User: What surface does this nanobody cover on its target, a PadR N-terminal domain-containing transcription regulator from Actinomycetes?

Target: MAANANGPKGTPQTVAVLRALLDSSTGEMYGTEICAAAGLASGTIHPILARLEGLGWLDSRWEDINPQERGRPRRRYYSLSTQGAESARVLVEQADERRARLQAMRPGLAGGAI

Starting nanobody: DVQLQASGGGSVQAGGSLRLSCVASQNIDSFGAIGWYRQVPGSQRERVALIILDNIIYAGSVEGRFTISRDNAKNSIYLQMNNLKPEDSAVYYCRALGYRSYWGQGTQVTVSS

Folding the sequences together gives this model.
Amino acid sequence: MAANANGPKGTPQTVAVLRALLDSSTGEMYGTEICAAAGLASGTIHPILARLEGLGWLDSRWEDINPQERGRPRRRYYSLSTQGAESARVLVEQADERRARLQAMRPGLAGGAI
Amino acid sequence: DVQLQASGGGSVQAGGSLRLSCVASQNIDSFGAIGWYRQVPGSQRERVALIILDNIIYAGSVEGRFTISRDNAKNSIYLQMNNLKPEDSAVYYCRALGYRSYWGQGTQVTVSS
């Protein structure tokens, strides 16, 4: 992958983030949920979220709570915009097709990985 | 406001080649996805080739025959179409996906048998 000043694009990490958001049952997720669903660390997730938000693929909002009353920081929730969801589906589908092609070439090895 | 201008369409016999160009009014690096769609009258627009977050995706019907490329210095993308078939006849549109979906005006490709 060629590096650029804006960080990774279209990487497996970005696909994992988009897949997590597409699969969300509520339609939005906060940072910790995204980390868990994508299997990625916070330091990896936040640049990806910032990039996707900058492209208009994500919307975000802050939780409406008083942190002192709740004993925790406010959460920032992310959701796919209409155009972001369309784009995310295209990219995730392409990644799934590539994975299926690799499994067809080496079915016992690719299909056995957890 | 984003403007996309497509050109390079025309008539060609089956087996021939054409190269489409699309010029954007702003830096194409600012889009998360940019590429080509086509439409036959009475049908929906279908994706032909797309550059999306450093990945290139082709429709199965054009894979191996069409090549999408970009030239950031000219704010342009191209579609090299080789071994053209009558079923490739359509109006071709360039599309950019950023904060919203932007479409260029179409350019007609006609492939005669």

Advisor: It covers a hydrophobic patch formed by the target's loop residue W57 and helix residues V90 and L91, with K9, E86 and Q94 on the polar rim. CDR2 lies across the patch, framework R47 meets target V90, and CDR3 reaches the rim. Numbering is sequential along each chain, not an antibody scheme. All structures and binding outcomes here are computed, and none is measured.

User: What does G98M do in the nanobody's CDR3?

Advisor: The glycine only grazes target L55, G56, W57 and Q83. With methionine the modelled interface deteriorates, and no reliable pose emerges. The larger side chain may not fit this loop as it stands, so the starting design stays.

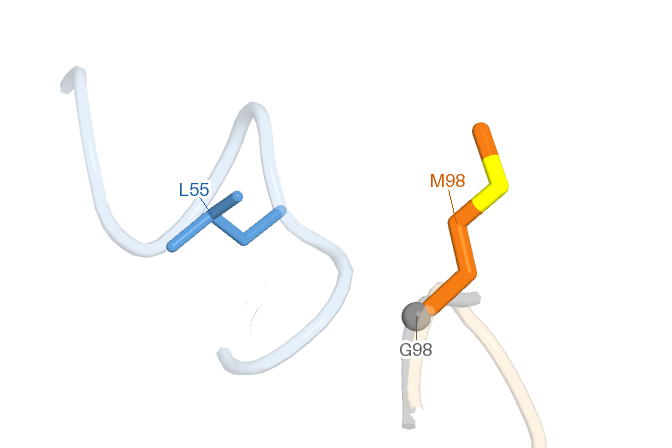
G98M overlaid on the earlier pose near target L55, with the old side chain gray, the new one orange and target residues blue. Throughout, dashed lines are the polar contacts of just the one model drawn; the description keeps to bonds found in a majority of the models.

User: What about I57V in CDR2?

Advisor: The isoleucine rests against target V90 and Q94. The modelled interface improves, making this the best design so far. Valine keeps both contacts, and neighbouring binder I56 gains a backbone hydrogen bond to Q94. Losing a methyl group may let the binder settle closer to the helix.

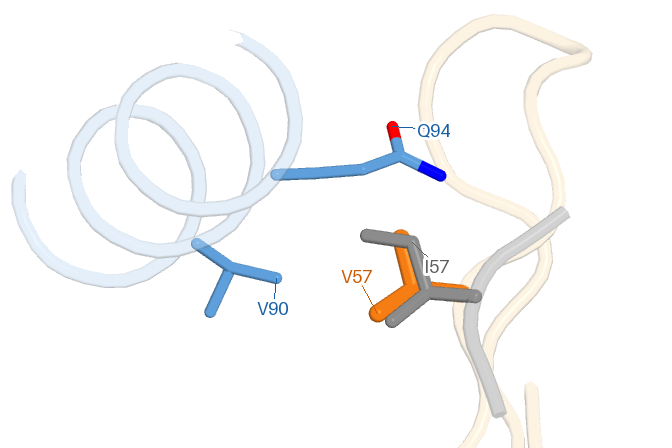
I57V with target V90 and Q94.

User: With V57 in place, how does R100E in CDR3 fare?

Advisor: The arginine just brushes target Q83. Here the modelled interface deteriorates, and the change is dropped. Glutamate makes the same faint contact, so contacts don't explain the result. A negative charge may be unwelcome near the target's acidic residues.

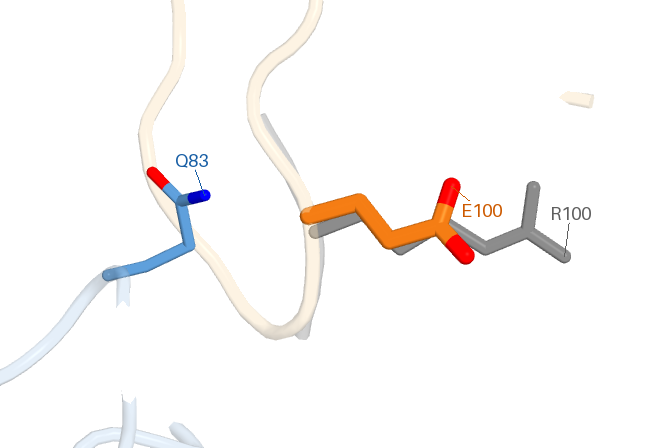
R100E with target Q83.

User: And D54I in CDR2?

Advisor: The aspartate lies against target K9 and forms a salt bridge with it. The modelled interface deteriorates sharply, leaving no credible pose. Isoleucine cannot pair with a positive charge, which probably matters on this rim. D54 stays.

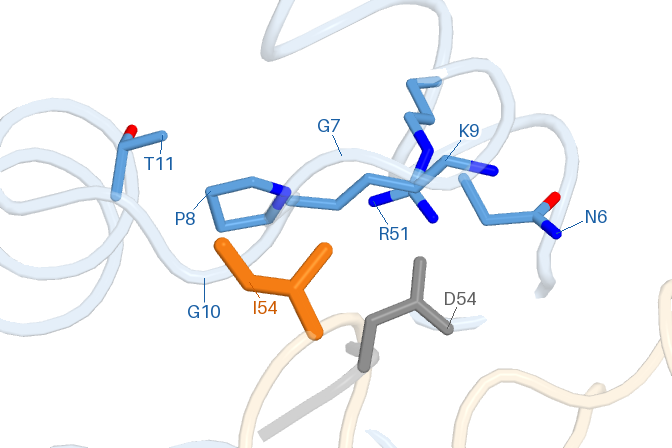
D54I overlaid on the earlier pose, near target K9, G10 and R51.

User: What happens with Y99Q in CDR3?

Advisor: In the best design so far, the tyrosine has a backbone hydrogen bond to target Q83. The modelled interface is essentially unchanged. Glutamine keeps that bond and adds one to the backbone of target G54, suggesting the aromatic ring is dispensable. The change is not carried forward.

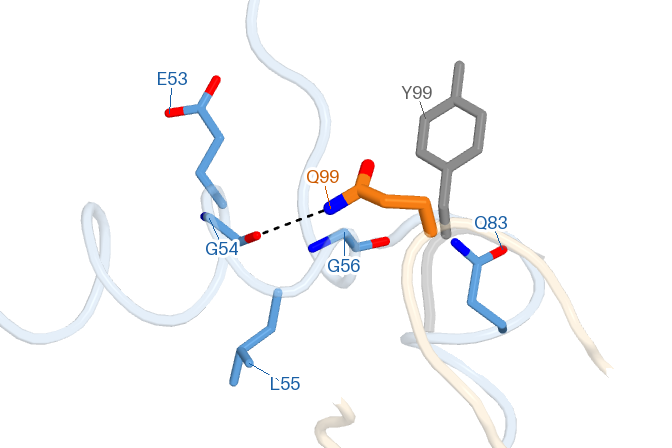
Y99Q with target G54, G56 and Q83.

User: Suppose I52W and D54M come together in CDR2?

Advisor: I52 nestles among target W57, S87, V90 and L91, while D54 pairs with target K9. The modelled interface deteriorates badly, with no dependable pose, and neither change is kept. Tryptophan may overfill the patch and methionine removes the charge, but this round cannot separate the two effects.

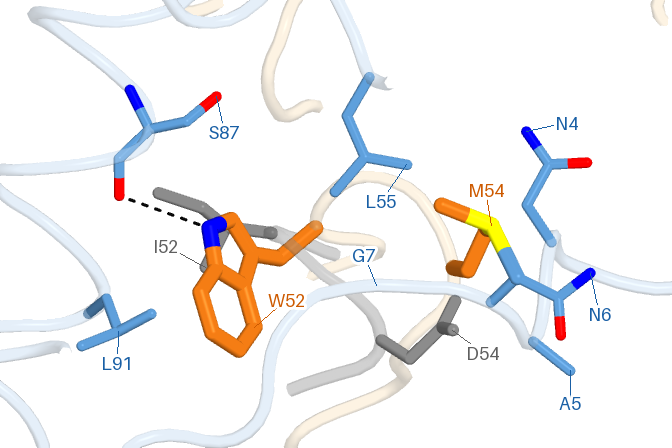
I52W and D54M near target N6, L55, S87 and L91.

User: How about N55D in CDR2 with L97Q in CDR3?

Advisor: N55 hydrogen-bonds to the backbone of target G10 and leans on L91, and L97 sits against target Q83. Together the changes make the modelled interface deteriorate greatly, and the pose becomes uncertain. Aspartate loses the amide's hydrogen-bond donor, while glutamine makes a nonpolar position polar. Either could be responsible, and both are discarded.

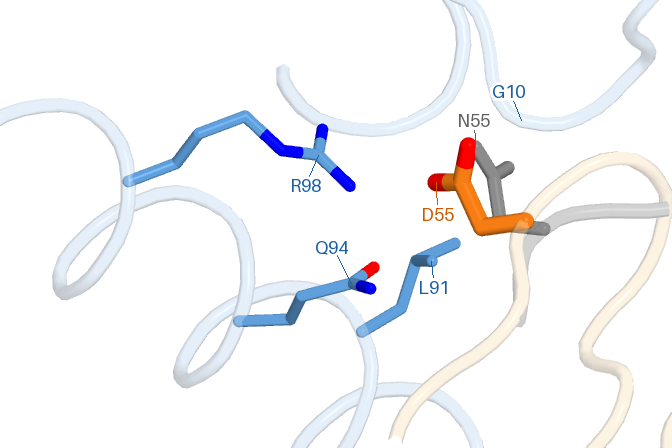
N55D overlaid on the earlier pose, near target G10, L91 and Q94.

User: What does Y99R do in CDR3?

Advisor: The tyrosine again starts with its backbone hydrogen bond to target Q83. With arginine the modelled interface improves, and this becomes the best design so far. R99 lies against target G56 and forms a salt bridge with D59. Since neutral glutamine made little difference, the charge pairing is the likely benefit.

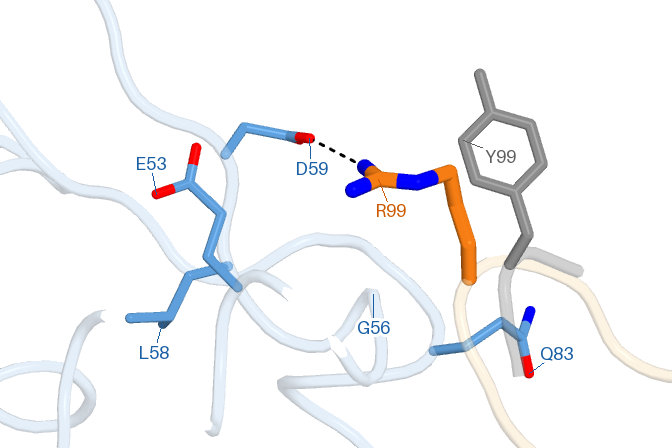
Y99R with target G56, D59 and Q83.

User: Building on V57 and R99, what about L53I in CDR2?

Advisor: The leucine contacts target K9, G10, W57 and L91. The modelled interface deteriorates steeply, and no trustworthy pose remains. Isoleucine is the same size but branches nearer the backbone, so shape seems to matter here as well as hydrophobicity. L53 is retained.

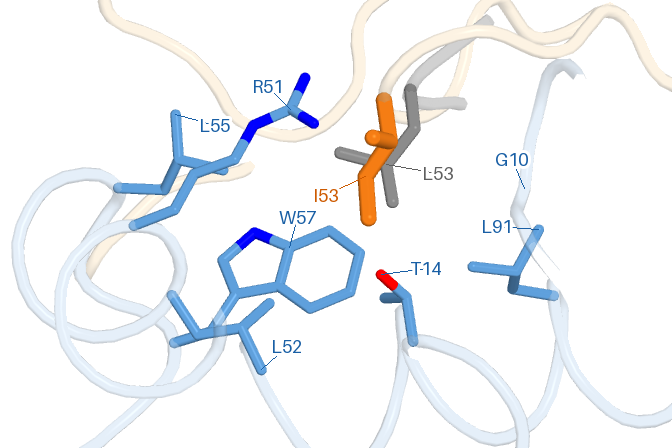
L53I near target G10, L55, W57 and L91.

User: How does G32T in CDR1 turn out?

Advisor: The glycine makes only glancing contact with target L55 and W57. Threonine causes a large deterioration in the modelled interface, without a settled pose, and is dropped. There may be little room here, or the loop may need a backbone shape that glycine adopts most easily.

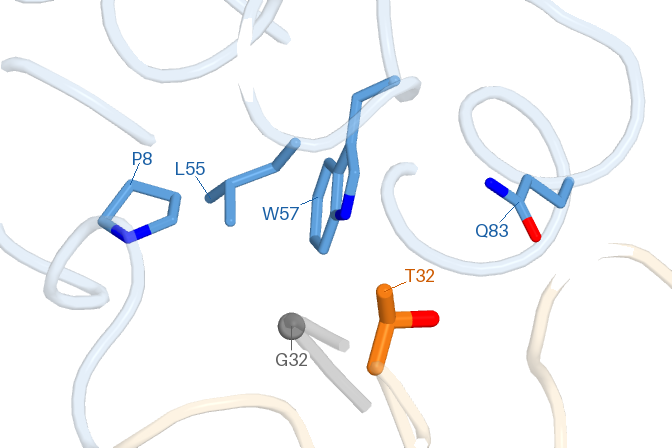
G32T near target L55, W57 and Q83.

User: And I56T in CDR2?

Advisor: I56 has a backbone hydrogen bond to target Q94. The modelled interface holds about level. Threonine preserves the bond, as expected when the main chain makes it, so the side chain appears to matter little. The design keeps isoleucine.

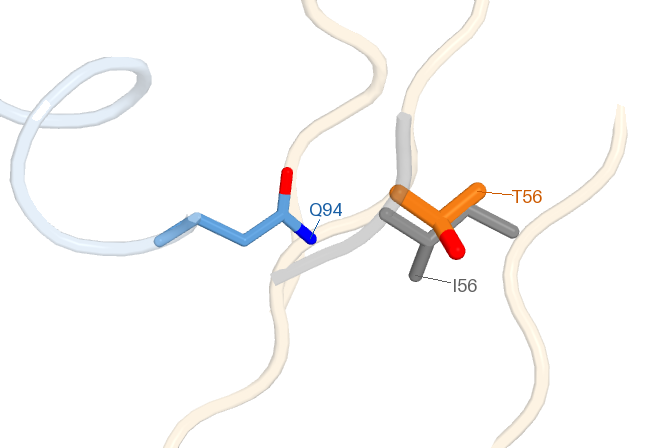
I56T with target Q94.

User: What comes of R95K in CDR3?

Advisor: The arginine forms a salt bridge with target E86 and a hydrogen bond to Q83. With lysine, the modelled interface deteriorates. The salt bridge survives but the hydrogen bond goes, probably because arginine's broad guanidinium group can serve both partners more readily than lysine's single amine. R95 stays.

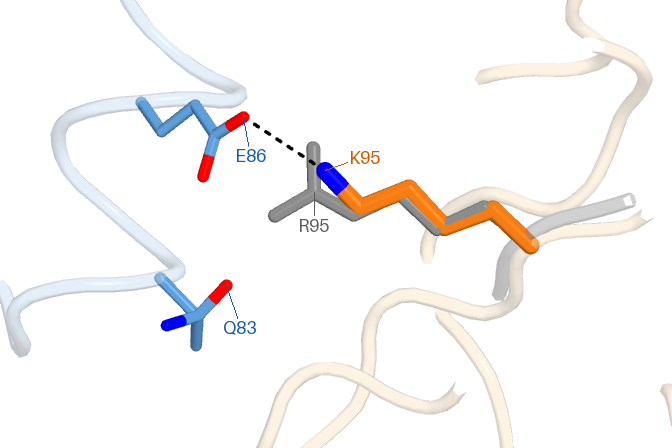
R95K with target Q83 and E86.

User: What if CDR1 takes both F31N and G32L?

Advisor: Both original residues lightly touch target L55 and W57. The modelled interface deteriorates severely, no convincing pose is found, and the pair is set aside. Bulk at position 32 could be enough, given the threonine result, so the effect of losing phenylalanine is unknown.

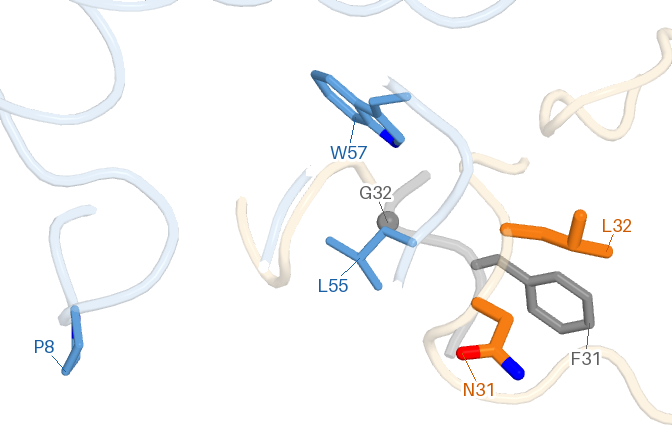
F31N and G32L near target P8, L55 and W57.

User: What about G32V alone?

Advisor: This replaces the same glycine skimming target L55 and W57. Again the modelled interface deteriorates heavily and lacks a reliable pose, so G32 remains. Polar threonine and nonpolar valine fare alike, which points to size or backbone shape more than polarity.

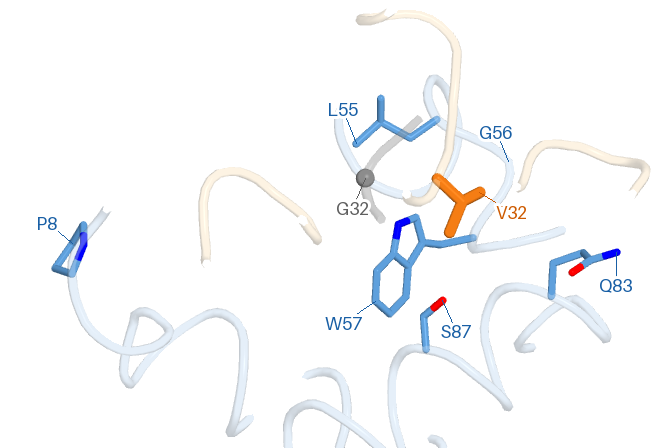
G32V near target L55, G56 and W57.

User: How do L97I and G98M behave together in CDR3?

Advisor: L97 now only brushes target W57, Q83, E86 and S87, and G98 grazes L55, G56 and Q83. The modelled interface improves, and both changes enter the best design so far. I97 presses against W57 and Q83, M98 makes a backbone hydrogen bond to W57, and binder A33 gains contact with W57 too. The binder seems to close more snugly around that tryptophan. G98M alone was unfavorable, but that was before V57 and R99, and L97I is untested alone, so neither change can take the credit.

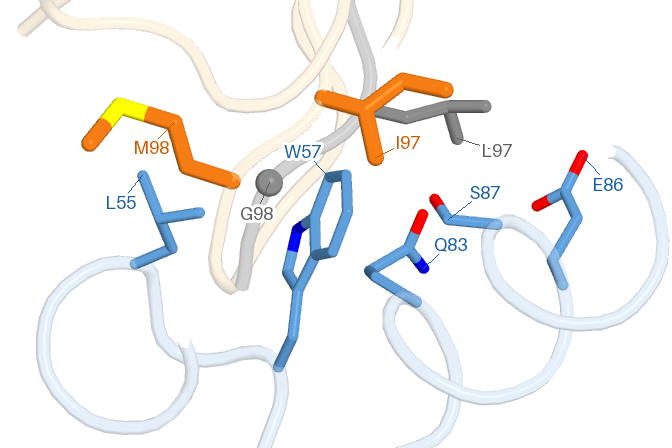
L97I and G98M with target L55, W57 and Q83.

User: From there, what does I97Y do?

Advisor: The isoleucine sits against target W57 and Q83. The modelled interface deteriorates dramatically, so I97 stays. Tyrosine keeps those contacts and adds hydrogen bonds to target S81 and the backbones of G56, Q83 and G84. However, binder A33 loses its contact with W57, M98 its hydrogen bond to W57, and R99 its contact with G56. The large ring probably displaces its neighbours, costing more than the new bonds repay.

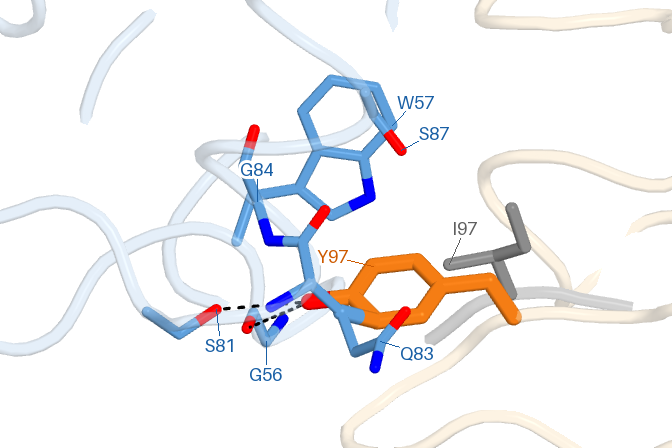
I97Y with target G56, W57, S81, Q83 and G84.

User: And I52M in CDR2 with R99F in CDR3?

Advisor: I52 fits among target W57, S87, V90 and L91. R99 has a salt bridge to target D59, contact with G56 and a backbone-to-backbone hydrogen bond with L55. The modelled interface deteriorates drastically, with no secure pose, and both changes are dropped. Phenylalanine cannot make the salt bridge, and flexible methionine may fill the patch less well, but their shares are unresolved.

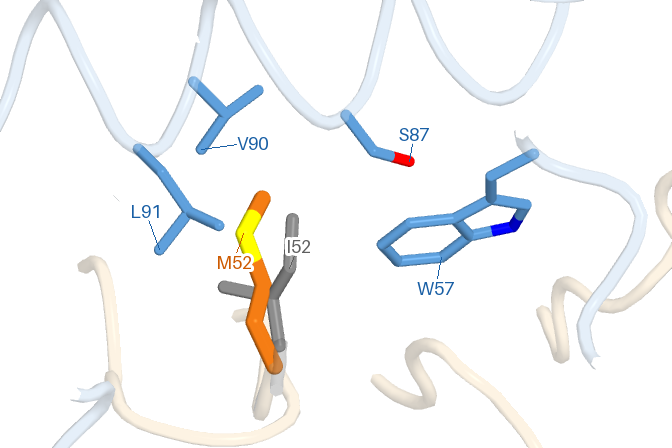
I52M overlaid on the earlier pose, near target W57, S87, V90 and L91.

User: Which design comes out best overall?

Advisor: The one carrying I57V, L97I, G98M and Y99R. Its modelled interface improves greatly over the start, although the predicted complex is only moderately confident.

Final nanobody: DVQLQASGGGSVQAGGSLRLSCVASQNIDSFGAIGWYRQVPGSQRERVALIILDNIVYAGSVEGRFTISRDNAKNSIYLQMNNLKPEDSAVYYCRAIMRRSYWGQGTQVTVSS

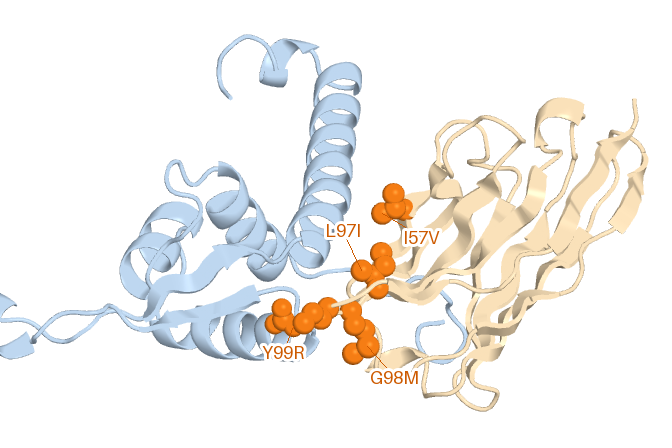
The final complex, with the target pale blue, the binder pale orange and side chains that differ from the start as orange spheres.

User: What does this target want from a binder?

Advisor: The predictions favor closely fitted nonpolar side chains on the central patch. Binder A33, I52, L53 and I97 surround target W57, with I52 and L53 also meeting L91. Valine at binder position 57 suits target V90 and Q94, and M98 is favored in the company of I97 and the earlier changes.

Around the rim, they favor complementary charges: binder R95 for target E86 and Q83, R99 for target D59, and D54 for a basic partner, which is K9 earlier and R51 in the final model. Binder N55 and the backbone of I56 hydrogen-bond to target Q94, and position 56 tolerates threonine.

They argue against replacing binder G32 with larger residues, shifting the branch of L53, putting tyrosine at 97, removing the charge at 54, using lysine at 95 or placing glutamate at 100. Extra hydrogen bonds appear to be a poor trade when they disturb the fit around target W57.